The binder, an antibody Fv, covered a largely helical surface of its target, DNA polymerase subunit beta from the TACK group. One helix supplied most of the site, with an arginine near one end, aliphatic residues along the middle and glutamates toward the other end. A tyrosine-bearing loop and a hydrophobic patch with prolines bordered it. All structures and binding outcomes here were computed, and none was measured.

Target: MLKEWRAWVSRIARVVGELVPSPEVYVIGSVVRGDYVGGNDVDILIVSKHVPEDLRGRGVVKALIEERANLPYYHPFEIHVLRPEEVEYYIRRAGSAVIRVK

Starting Fv: VH: QVQLVQSGAEVKKPGSSVKVSCKASGGTFSKYLVSWVRQAPGQGLEYLGEVDPEYGTTNYNKKFKGRVTITADKSTSTAYMELSSLRSEDTAVYYCARLDYRRSPGGLLKYYWGQGTMVTVSS VL: DVVMTQSPLSLPVTLGQPASISCRSSQSLLFGSSLNFLNWFQQRPGQSPRRLIYKASDRDSGVPDRFSGSGSGTDFTLKISRVEAEDVGVYYCMQTKGSNITFGQGTKLEIK

Predicted complex (target, then binder):
């Protein structure tokens, strides 16, 4: 559990702005409602029409974000690198627990 | 330290199929992608395709789409490549390669290669 | 597919001298402002390939600092500041921006 998730998300969002063209960043899940005890992971959606279409390219982008944000080896953030047409799937599953941070 | 060990050399007749295995050992779990690349004798490297073992999702080089099937068994840390309708020009060393996505202790995007599997197609 | 073109294809070098290999891609490998999906591999005789450089300029772990990569977009260079006997082999550039991975033709480095 990471009670300081807002500070980490802010750092991740800054790194995303440096690496990803025209990004949008969303946070979804129970931490959005302030439920730190019930939440296991913090899902972060990184959305850009410029992200690679293939799994390999997205994985590289994700790994570089984690490295440059200096995330600990074990961390609660699940980073999803998505194209705009893929976002609805995640938002629908999250219900109302969504914040846009970039 | 991850090691990739591939199945042994094979000799095949034209029109048959071959299935090469690639087993990972020595590492901790992480998210990764397994790619398959071949090298004909005296030639350069050629990509066949890849699989994400966690979800079973694949990408295939259009040149080989329809003849190449790439699968993975996460429980045994083994990936497979099957090439069907073999031709003499499919004679090559077939390599598996693994790209680890997840940051590990002291690590970056790590890239590992198997030892290669010689597949000879002759009549 | 992205076409990768290496130059030269054969590179005889005197031991201890520098070597330089060029790689050109048919499409830009740049993502955003600074991320190039370009790798360099070394294949010693009888061995599997080994990655030397990723992201155009970052050395892989355990790679000697005499190896360096540079370039961006479509033009890339691998340099060896002082060639050693163990550097004999074939060098490939590889792009991973396209959905299909593609390689340059290879540059065979030999000691003359």
């Amino acid at each position: 559990m990471l009670k300081e998730w807002r500070a980490w998300v802010s750092r991740i969002a800054r790194v995303v702005g440096e690496l990803v063209p025209s990004p949008e960043v969303y946070v979804i899940g129970s931490v959005v409602r302030g439920d730190y005890v019930g939440g296991n992971d913090v899902d972060i959606l990184i959305v850009s029409k410029h992200v690679p279409e293939d799994l390999r390219g997205r994985g590289v982008v994700k790994a570089l974000i984690e490295e440059r944000a200096n995330l600990p080896y074990y961390h609660p953030f699940e980073i999803h690198v998505l194209r705009p047409e893929e976002v609805e799937y995640y938002i629908r599953r999250a219900g109302s627990a969504v914040i846009r941070v970039k | 330290q991850v090691q990739l060990v591939q199945s042994g050399a094979e000799v095949k007749k034209p029109g048959s199929s071959v299935k090469v295995s690639c087993k990972a050992s020595g590492g901790t779990f992480s998210k990764y992608l397994v790619s398959w690349v071949r090298q004909a004798p005296g030639q350069g490297l050629e990509y066949l395709g890849e699989v994400d073992p966690e979800y079973g999702t694949t990408n295939y080089n259009k040149k080989f789409k329809g003849r190449v099937t790439i699968t993975a068994d996460k429980s045994t840390s083994t990936a497979y490549m099957e090439l069907s309708s073999l031709r003499s020009e499919d004679t090559a060393v077939y390599y598996c390669a693994r790209l680890d996505y997840r940051r590990s202790p002291g690590g970056l995007l790590k890239y590992y290669w198997g030892q290669g599997t010689m597949v000879t197609v002759s009549s | 597919d992205v076409v990768m073109t290496q130059s030269p294809l054969s590179l005889p070098v005197t031991l201890g001298q520098p070597a330089s290999i060029s790689c050109r891609s048919s499409q830009s490998l740049l993502f955003g402002s600074s991320l190039n999906f370009l790798n360099w591999f070394q294949q010693r005789p009888g061995q599997s390939p080994r990655r030397l450089i990723y992201k155009a300029s970052d050395r892989d772990s355990g790679v000697p600092d005499r190896f360096s990569g540079s370039g961006s977009g479509t033009d890339f260079t691998l340099k060896i500041s002082r060639v050693e006997a163990e550097d004999v082999g074939v060098y490939y550039c590889m792009q991973t921006k396209g959905s299909n991975i593609t390689f340059g033709q290879g540059t065979k480095l030999e000691i003359k």

The prefixes H: and L: mark the binder's heavy and light chains, and residues without a prefix belong to the target. Numbering is sequential along each chain and follows no antibody scheme. Each candidate was made from, and compared with, the parent sequence, meaning the best design up to that point.

## Candidate 1: CDR-L3

L:p.Ser99Phe replaced a serine that made a backbone hydrogen bond to Arg56. The prediction read: probably a far worse binder. No reliable complex emerged. Even a backbone contact can depend on the side chain, and a phenyl ring may have distorted the loop.

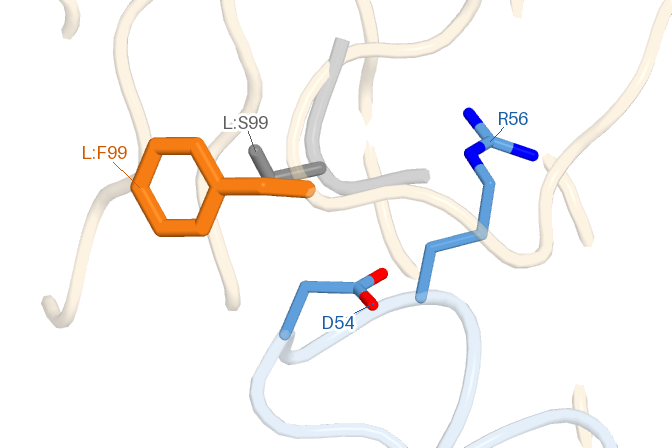
L:p.Ser99Phe near Asp54 and Arg56, with the old side chain gray, the new one orange and target residues blue. Here and below, any dashes link polar atoms that lie close in one sampled model; the text follows the consensus of the predictions, so the two can differ.

## Candidate 2: CDR-L3

L:p.Thr96Leu changed a threonine lying against Arg56. The variant's affinity was estimated to be far below that of the parent sequence. Its placement was uncertain, but leucine is larger and wholly nonpolar, which may be awkward beside a charged guanidinium group.

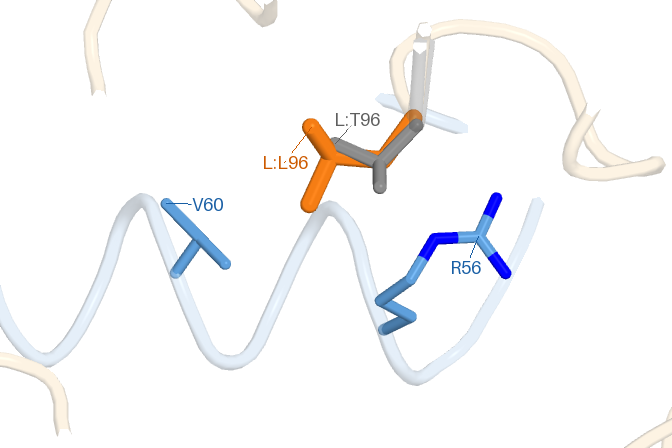
L:p.Thr96Leu with Arg56 and Val60.

## Candidate 3: CDR-H3

H:p.Tyr101His altered the ring resting on Gly59. Honestly, the mutant looked like a long step backward in the prediction. It could not be placed with confidence. A helical glycine leaves a shallow surface for a partner to cover, and histidine may have been too polar for that job.

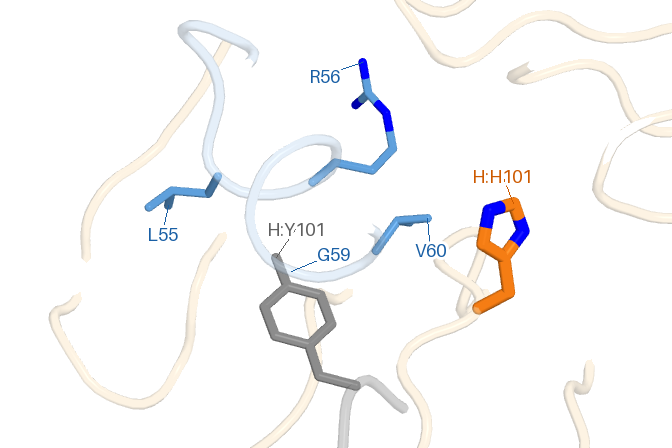
H:p.Tyr101His laid onto the parent's pose, with Leu55, Arg56, Gly59 and Val60.

## Candidate 4: CDR-H3, L2 and L3

H:p.Leu109Phe changed a contact with Val60 and Ala63, and L:p.Lys55Met one with Leu64. With them came H:p.Leu108Lys and L:p.Asn100Glu, at residues that grazed Glu67 and Arg56, respectively. For this variant, predicted binding deteriorated sharply. There was no dependable model to inspect. Phenylalanine may have crowded the helix, but any of the four could have been responsible.

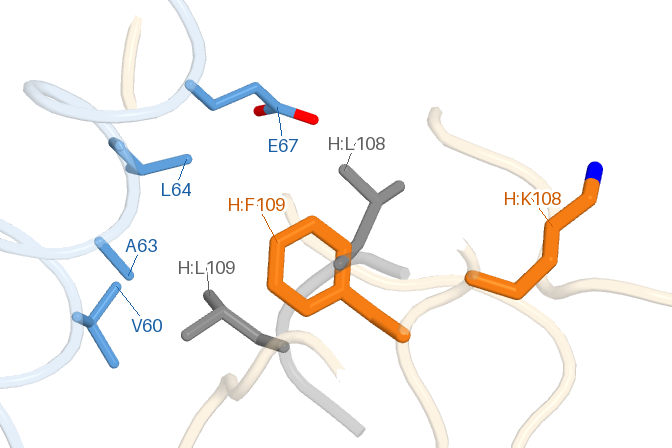
H:p.Leu109Phe and H:p.Leu108Lys laid onto the parent's pose, with Val60, Ala63, Leu64 and Glu67.

## Candidate 5: CDR-H3 and L1

H:p.Tyr101Pro removed the tyrosine over Gly59, and H:p.Gly106Ser changed a residue without a stable contact. L:p.Gly32Thr fell at the fringe of Leu19 and Pro21, and L:p.Ser33Ile at the fringe of Glu18. The computed verdict: probably a much poorer binder. The binding mode was unresolved. Adding proline while removing two glycines could have restricted the loops' backbone geometry.

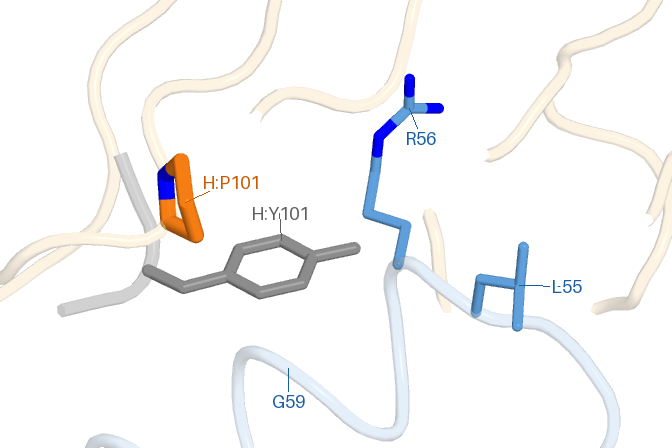
H:p.Tyr101Pro with Leu55, Arg56 and Gly59.

## Candidate 6: CDR-H3

H:p.Arg103Tyr replaced an arginine that brushed Glu67, Asn70, Leu71 and Tyr73. Affinity was estimated to be much lower than that of the parent sequence, still the starting Fv. No convincing pose was found. Perhaps a rigid ring could not fit where a flexible chain had.

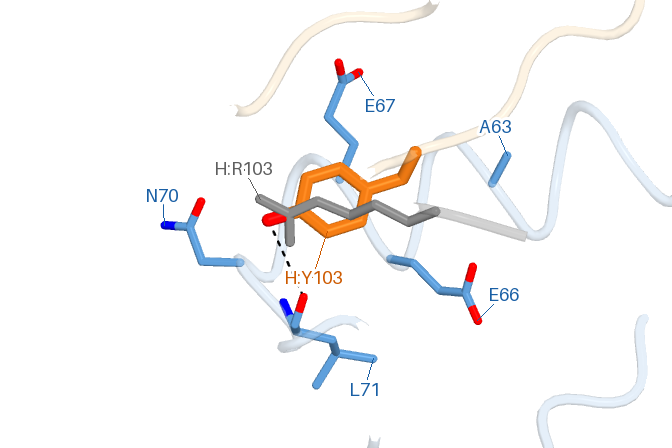
H:p.Arg103Tyr with Ala63, Glu66, Glu67, Asn70 and Leu71.

## Candidate 7: CDR-H1, H3 and L1

H:p.Tyr101Leu changed the residue covering Gly59. It came with H:p.Phe29Ser, at a position lacking steady contact, and with H:p.Ser104Asp and L:p.Ser33Ile, where the serines just reached Tyr73 and Glu18, respectively. Frankly, this looked like a large improvement in predicted binding, and all four mutations entered the parent sequence.

The pose shifted. H:Leu101 covered Val60 as well as Gly59, and H:Leu108 and H:Leu109 both gained packing against Leu64. Contacts at the other three mutated positions stayed much the same. A better aliphatic fit along the helix is a plausible explanation, although no mutation was tested alone.

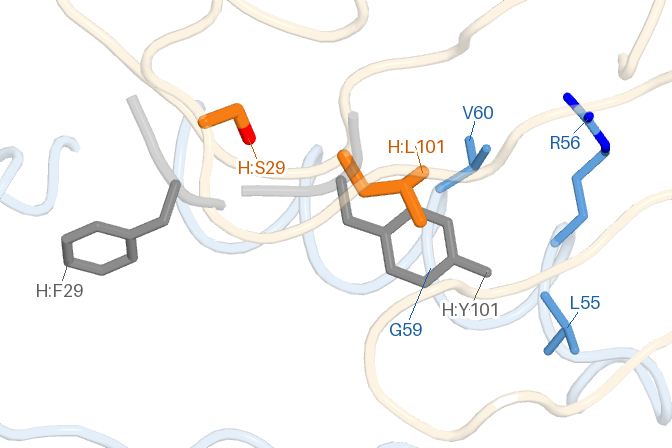
H:p.Tyr101Leu and H:p.Phe29Ser, with Leu55, Arg56, Gly59 and Val60.

## Candidate 8: CDR-H3

H:p.Arg103Gly removed a side chain from a residue that now hydrogen-bonded to the backbone of Leu71. For this variant, modelled binding improved, and the glycine was carried forward.

H:Gly103 only skimmed Tyr73, but its neighbour H:Arg102 gained packing against Ala63 and Glu66. H:Glu50 also met Leu55, while H:Leu108 left Leu64. Glycine probably gave the loop room or freedom to settle, which tyrosine would not have offered in the earlier parent.

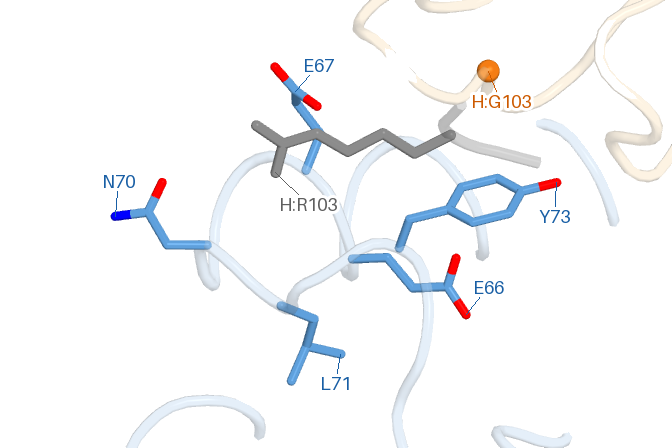
H:p.Arg103Gly with Glu66, Glu67, Asn70, Leu71 and Tyr73.

## Candidate 9: CDR-H2

H:p.Glu50Asp shortened a glutamate that lay against Leu55 and Arg56 and formed a salt bridge with the latter, close to the like-charged Asp54. The predicted result: probably a far weaker binder.

Aspartate hardly reached Leu55 or Arg56, and the salt bridge disappeared. H:Ser35 picked up a hydrogen bond to Arg56, but H:Leu101 lost Val60, and H:Arg102 traded Ala63 for Tyr73. The charge apparently needed glutamate's extra methylene to reach its partner.

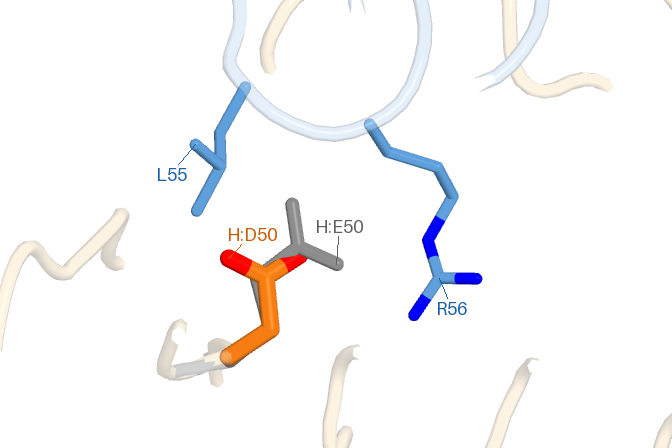
H:p.Glu50Asp with Leu55 and Arg56.

## Candidate 10: Heavy-chain CDRs and CDR-L1

H:p.Glu50Leu replaced the same salt-bridging glutamate, and H:p.Leu101Ile the leucine over Gly59 and Val60. L:p.Phe37Leu changed a ring contacting Pro52, Gly57 and Val60, and H:p.Ser29Gly a serine grazing Tyr73. Estimated affinity fell far below that of the parent sequence. No trustworthy structure resulted. Loss of the salt bridge would fit the aspartate result, though the other mutations may have contributed.

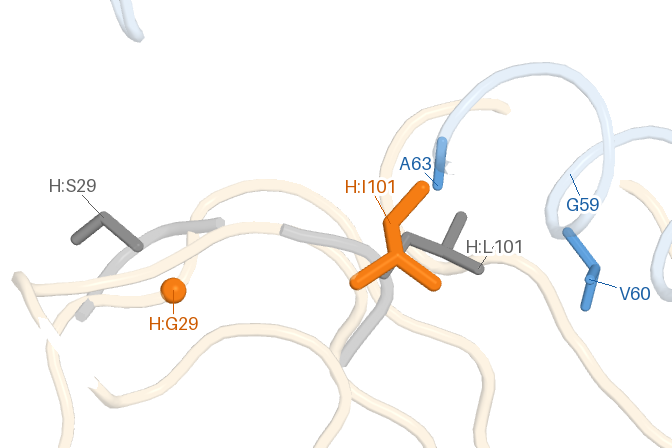
H:p.Leu101Ile and H:p.Ser29Gly laid onto the parent's pose, with Gly59, Val60 and Ala63.

## Candidate 11: CDR-H2, H3 and L3

H:p.Leu99Ile and L:p.Ile101Glu changed two residues packed around Arg56. H:p.Leu109Ile altered a contact with Val60, and H:p.Thr58Ile a marginal one with Leu55. Honestly, the prediction made this look like a major setback. The pose was too uncertain to assign a cause. Branching nearer the backbone may have spoiled the packing, as might a charge in place of a hydrophobic contact.

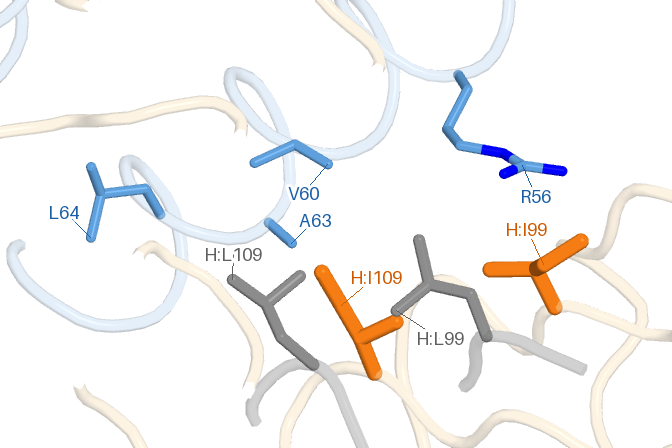
H:p.Leu109Ile and H:p.Leu99Ile, with Arg56, Val60, Ala63 and Leu64.

## Candidate 12: CDR-H2 and H3

H:p.Glu50Tyr replaced the acidic partner of Arg56, and H:p.Asp104Val an aspartate now resting against Tyr73. H:p.Thr57Tyr and H:p.Gly103Tyr enlarged residues that lightly touched Leu55 and Tyr73, respectively. For this variant, binding was expected to deteriorate greatly. The Fv had no well-defined position. Both losing H:Glu50 and placing tyrosine at H:103 had already fared badly alone, making them reasonable suspects.

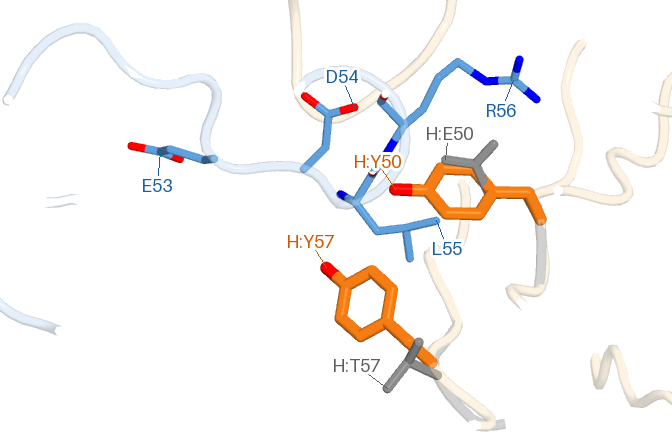
H:p.Glu50Tyr and H:p.Thr57Tyr laid onto the parent's pose, with Glu53, Asp54, Leu55 and Arg56.

## Candidate 13: CDR-H1

H:p.Leu33Val shortened a side chain lying against Leu55 and Arg56. The computed assessment: probably a much worse binder.

Valine scarcely reached Arg56, and the pose moved. H:Ser30 lost its backbone hydrogen bond to Tyr73, H:Glu50 came off Leu55, and H:Leu101 came off Val60. Sufficient bulk here seemed to help seat the wider interface.

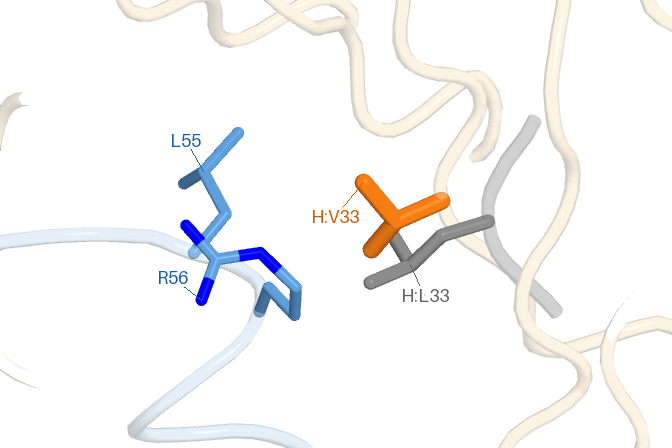
H:p.Leu33Val with Leu55 and Arg56.

## Candidate 14: CDR-H1

H:p.Lys31Tyr replaced a lysine close to the like-charged Lys62. The variant's affinity was estimated to be far lower than the parent's.

Tyrosine found no lasting contact. H:Arg102 gained a hydrogen bond to the Tyr73 backbone but lost its packing against Ala63 and Glu66, and H:Glu50 lost Leu55. These indirect losses may have outweighed any relief of repulsion, though the local contacts did not explain them.

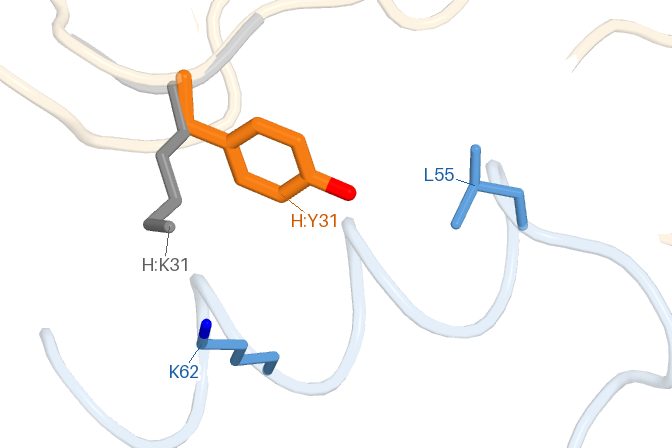
H:p.Lys31Tyr with Leu55 and Lys62.

## Candidate 15: CDR-L3

L:p.Thr96Asp put an acid in place of the threonine against Arg56. Honestly, predicted binding looked like a wash, and the parent kept threonine.

Aspartate preserved the packing and added a salt bridge to Arg56, while H:Arg102 gained contact with Tyr73. Desolvating another carboxylate may have cancelled the benefit. Together with the leucine result, this suggested a position suited to small polar residues.

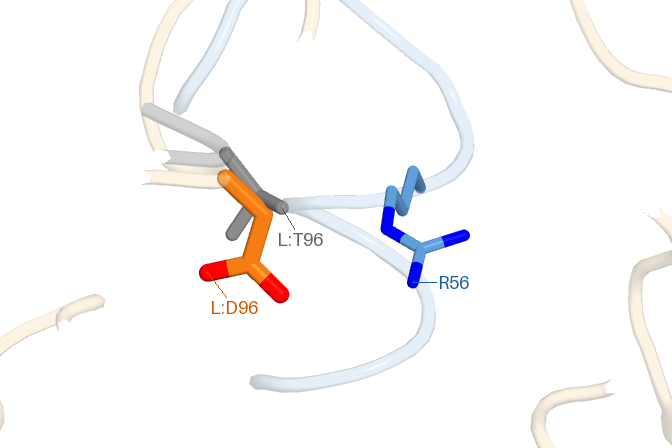
L:p.Thr96Asp with Arg56.

## Candidate 16: CDR-H1

H:p.Ser29Met lengthened a residue at the edge of Tyr73. For this variant, predicted binding persisted essentially unchanged, and serine stayed. Methionine lay against Tyr73, but the backbone hydrogen bond from H:Ser30 to that residue was lost, plausibly an even exchange.

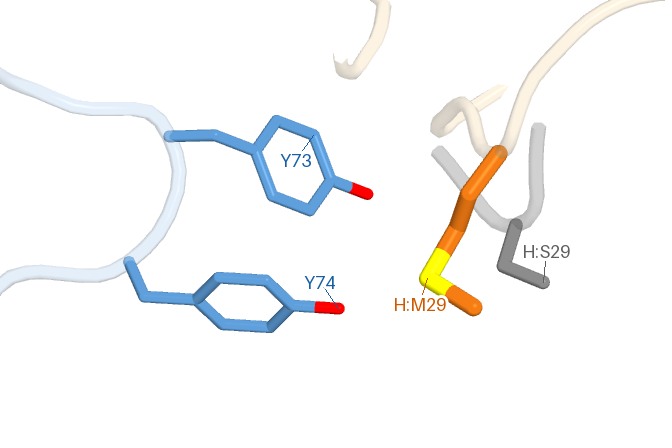
H:p.Ser29Met with Tyr73 and Tyr74.

## Candidate 17: CDR-H1

H:p.Leu33Phe replaced the leucine against Leu55 and Arg56 with an aromatic residue. The prediction read: probably a better binder, and the mutation was kept.

Phenylalanine retained both contacts. L:Gly98 gained a backbone hydrogen bond to Arg56, and H:Arg102 packed against Tyr73. In exchange, H:Glu50 lost its packing with Leu55, L:Phe37 with Gly57, and L:Thr96 with Arg56. The order of valine, leucine and phenylalanine suggested that a broader side chain filled this space better, possibly helped by a cation–π interaction.

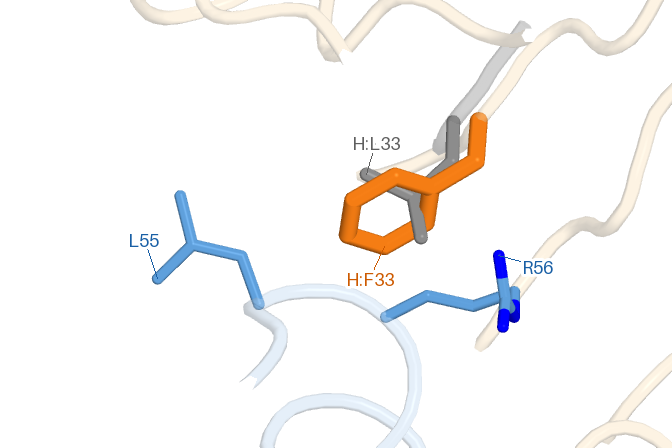
H:p.Leu33Phe with Leu55 and Arg56.

## What the predictions favoured

Candidate 17 was the best design overall, with predicted binding far better than at the start. It carried H:p.Phe29Ser, H:p.Leu33Phe, H:p.Tyr101Leu, H:p.Arg103Gly, H:p.Ser104Asp and L:p.Ser33Ile, and its interface was modelled with confidence.

Final Fv: VH: QVQLVQSGAEVKKPGSSVKVSCKASGGTSSKYFVSWVRQAPGQGLEYLGEVDPEYGTTNYNKKFKGRVTITADKSTSTAYMELSSLRSEDTAVYYCARLDLRGDPGGLLKYYWGQGTMVTVSS VL: DVVMTQSPLSLPVTLGQPASISCRSSQSLLFGISLNFLNWFQQRPGQSPRRLIYKASDRDSGVPDRFSGSGSGTDFTLKISRVEAEDVGVYYCMQTKGSNITFGQGTKLEIK

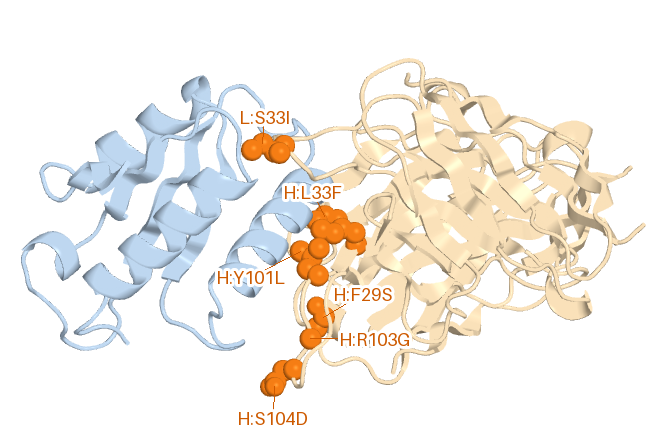
The whole final complex, with the target pale blue, the binder pale orange and side chains that differ from the start as orange spheres.

Above all, the predictions favoured a close-fitting enclosure for Arg56. It combined an acid with enough reach at H:Glu50, a broad hydrophobic side chain at H:Phe33, aliphatic walls at H:Leu99 and L:Ile101, and backbone hydrogen bonds at L:Gly98 and L:Ser99.

Along the helix, they favoured nonpolar packing. H:Leu101, H:Leu108, H:Leu109, L:Leu35 and L:Phe37 together covered Gly59, Val60, Ala63 and Leu64, while L:Phe31 occupied the patch around Pro21 and Pro52. At the acidic end, the preferred arrangement placed glycine at H:103 beside H:Arg102, which formed salt bridges with Glu66 and Glu67. H:Thr28 and H:Ser30 held nearby Tyr73 through hydrogen bonds.

The single mutations argued against shortening H:33 or H:50, putting bulky hydrophobic residues at L:96 or L:99, and using histidine at H:101 or tyrosine at H:31 or H:103. An extra salt bridge or packing contact did not necessarily raise predicted affinity, whereas each gain came with contacts rearranging beyond the mutated residues.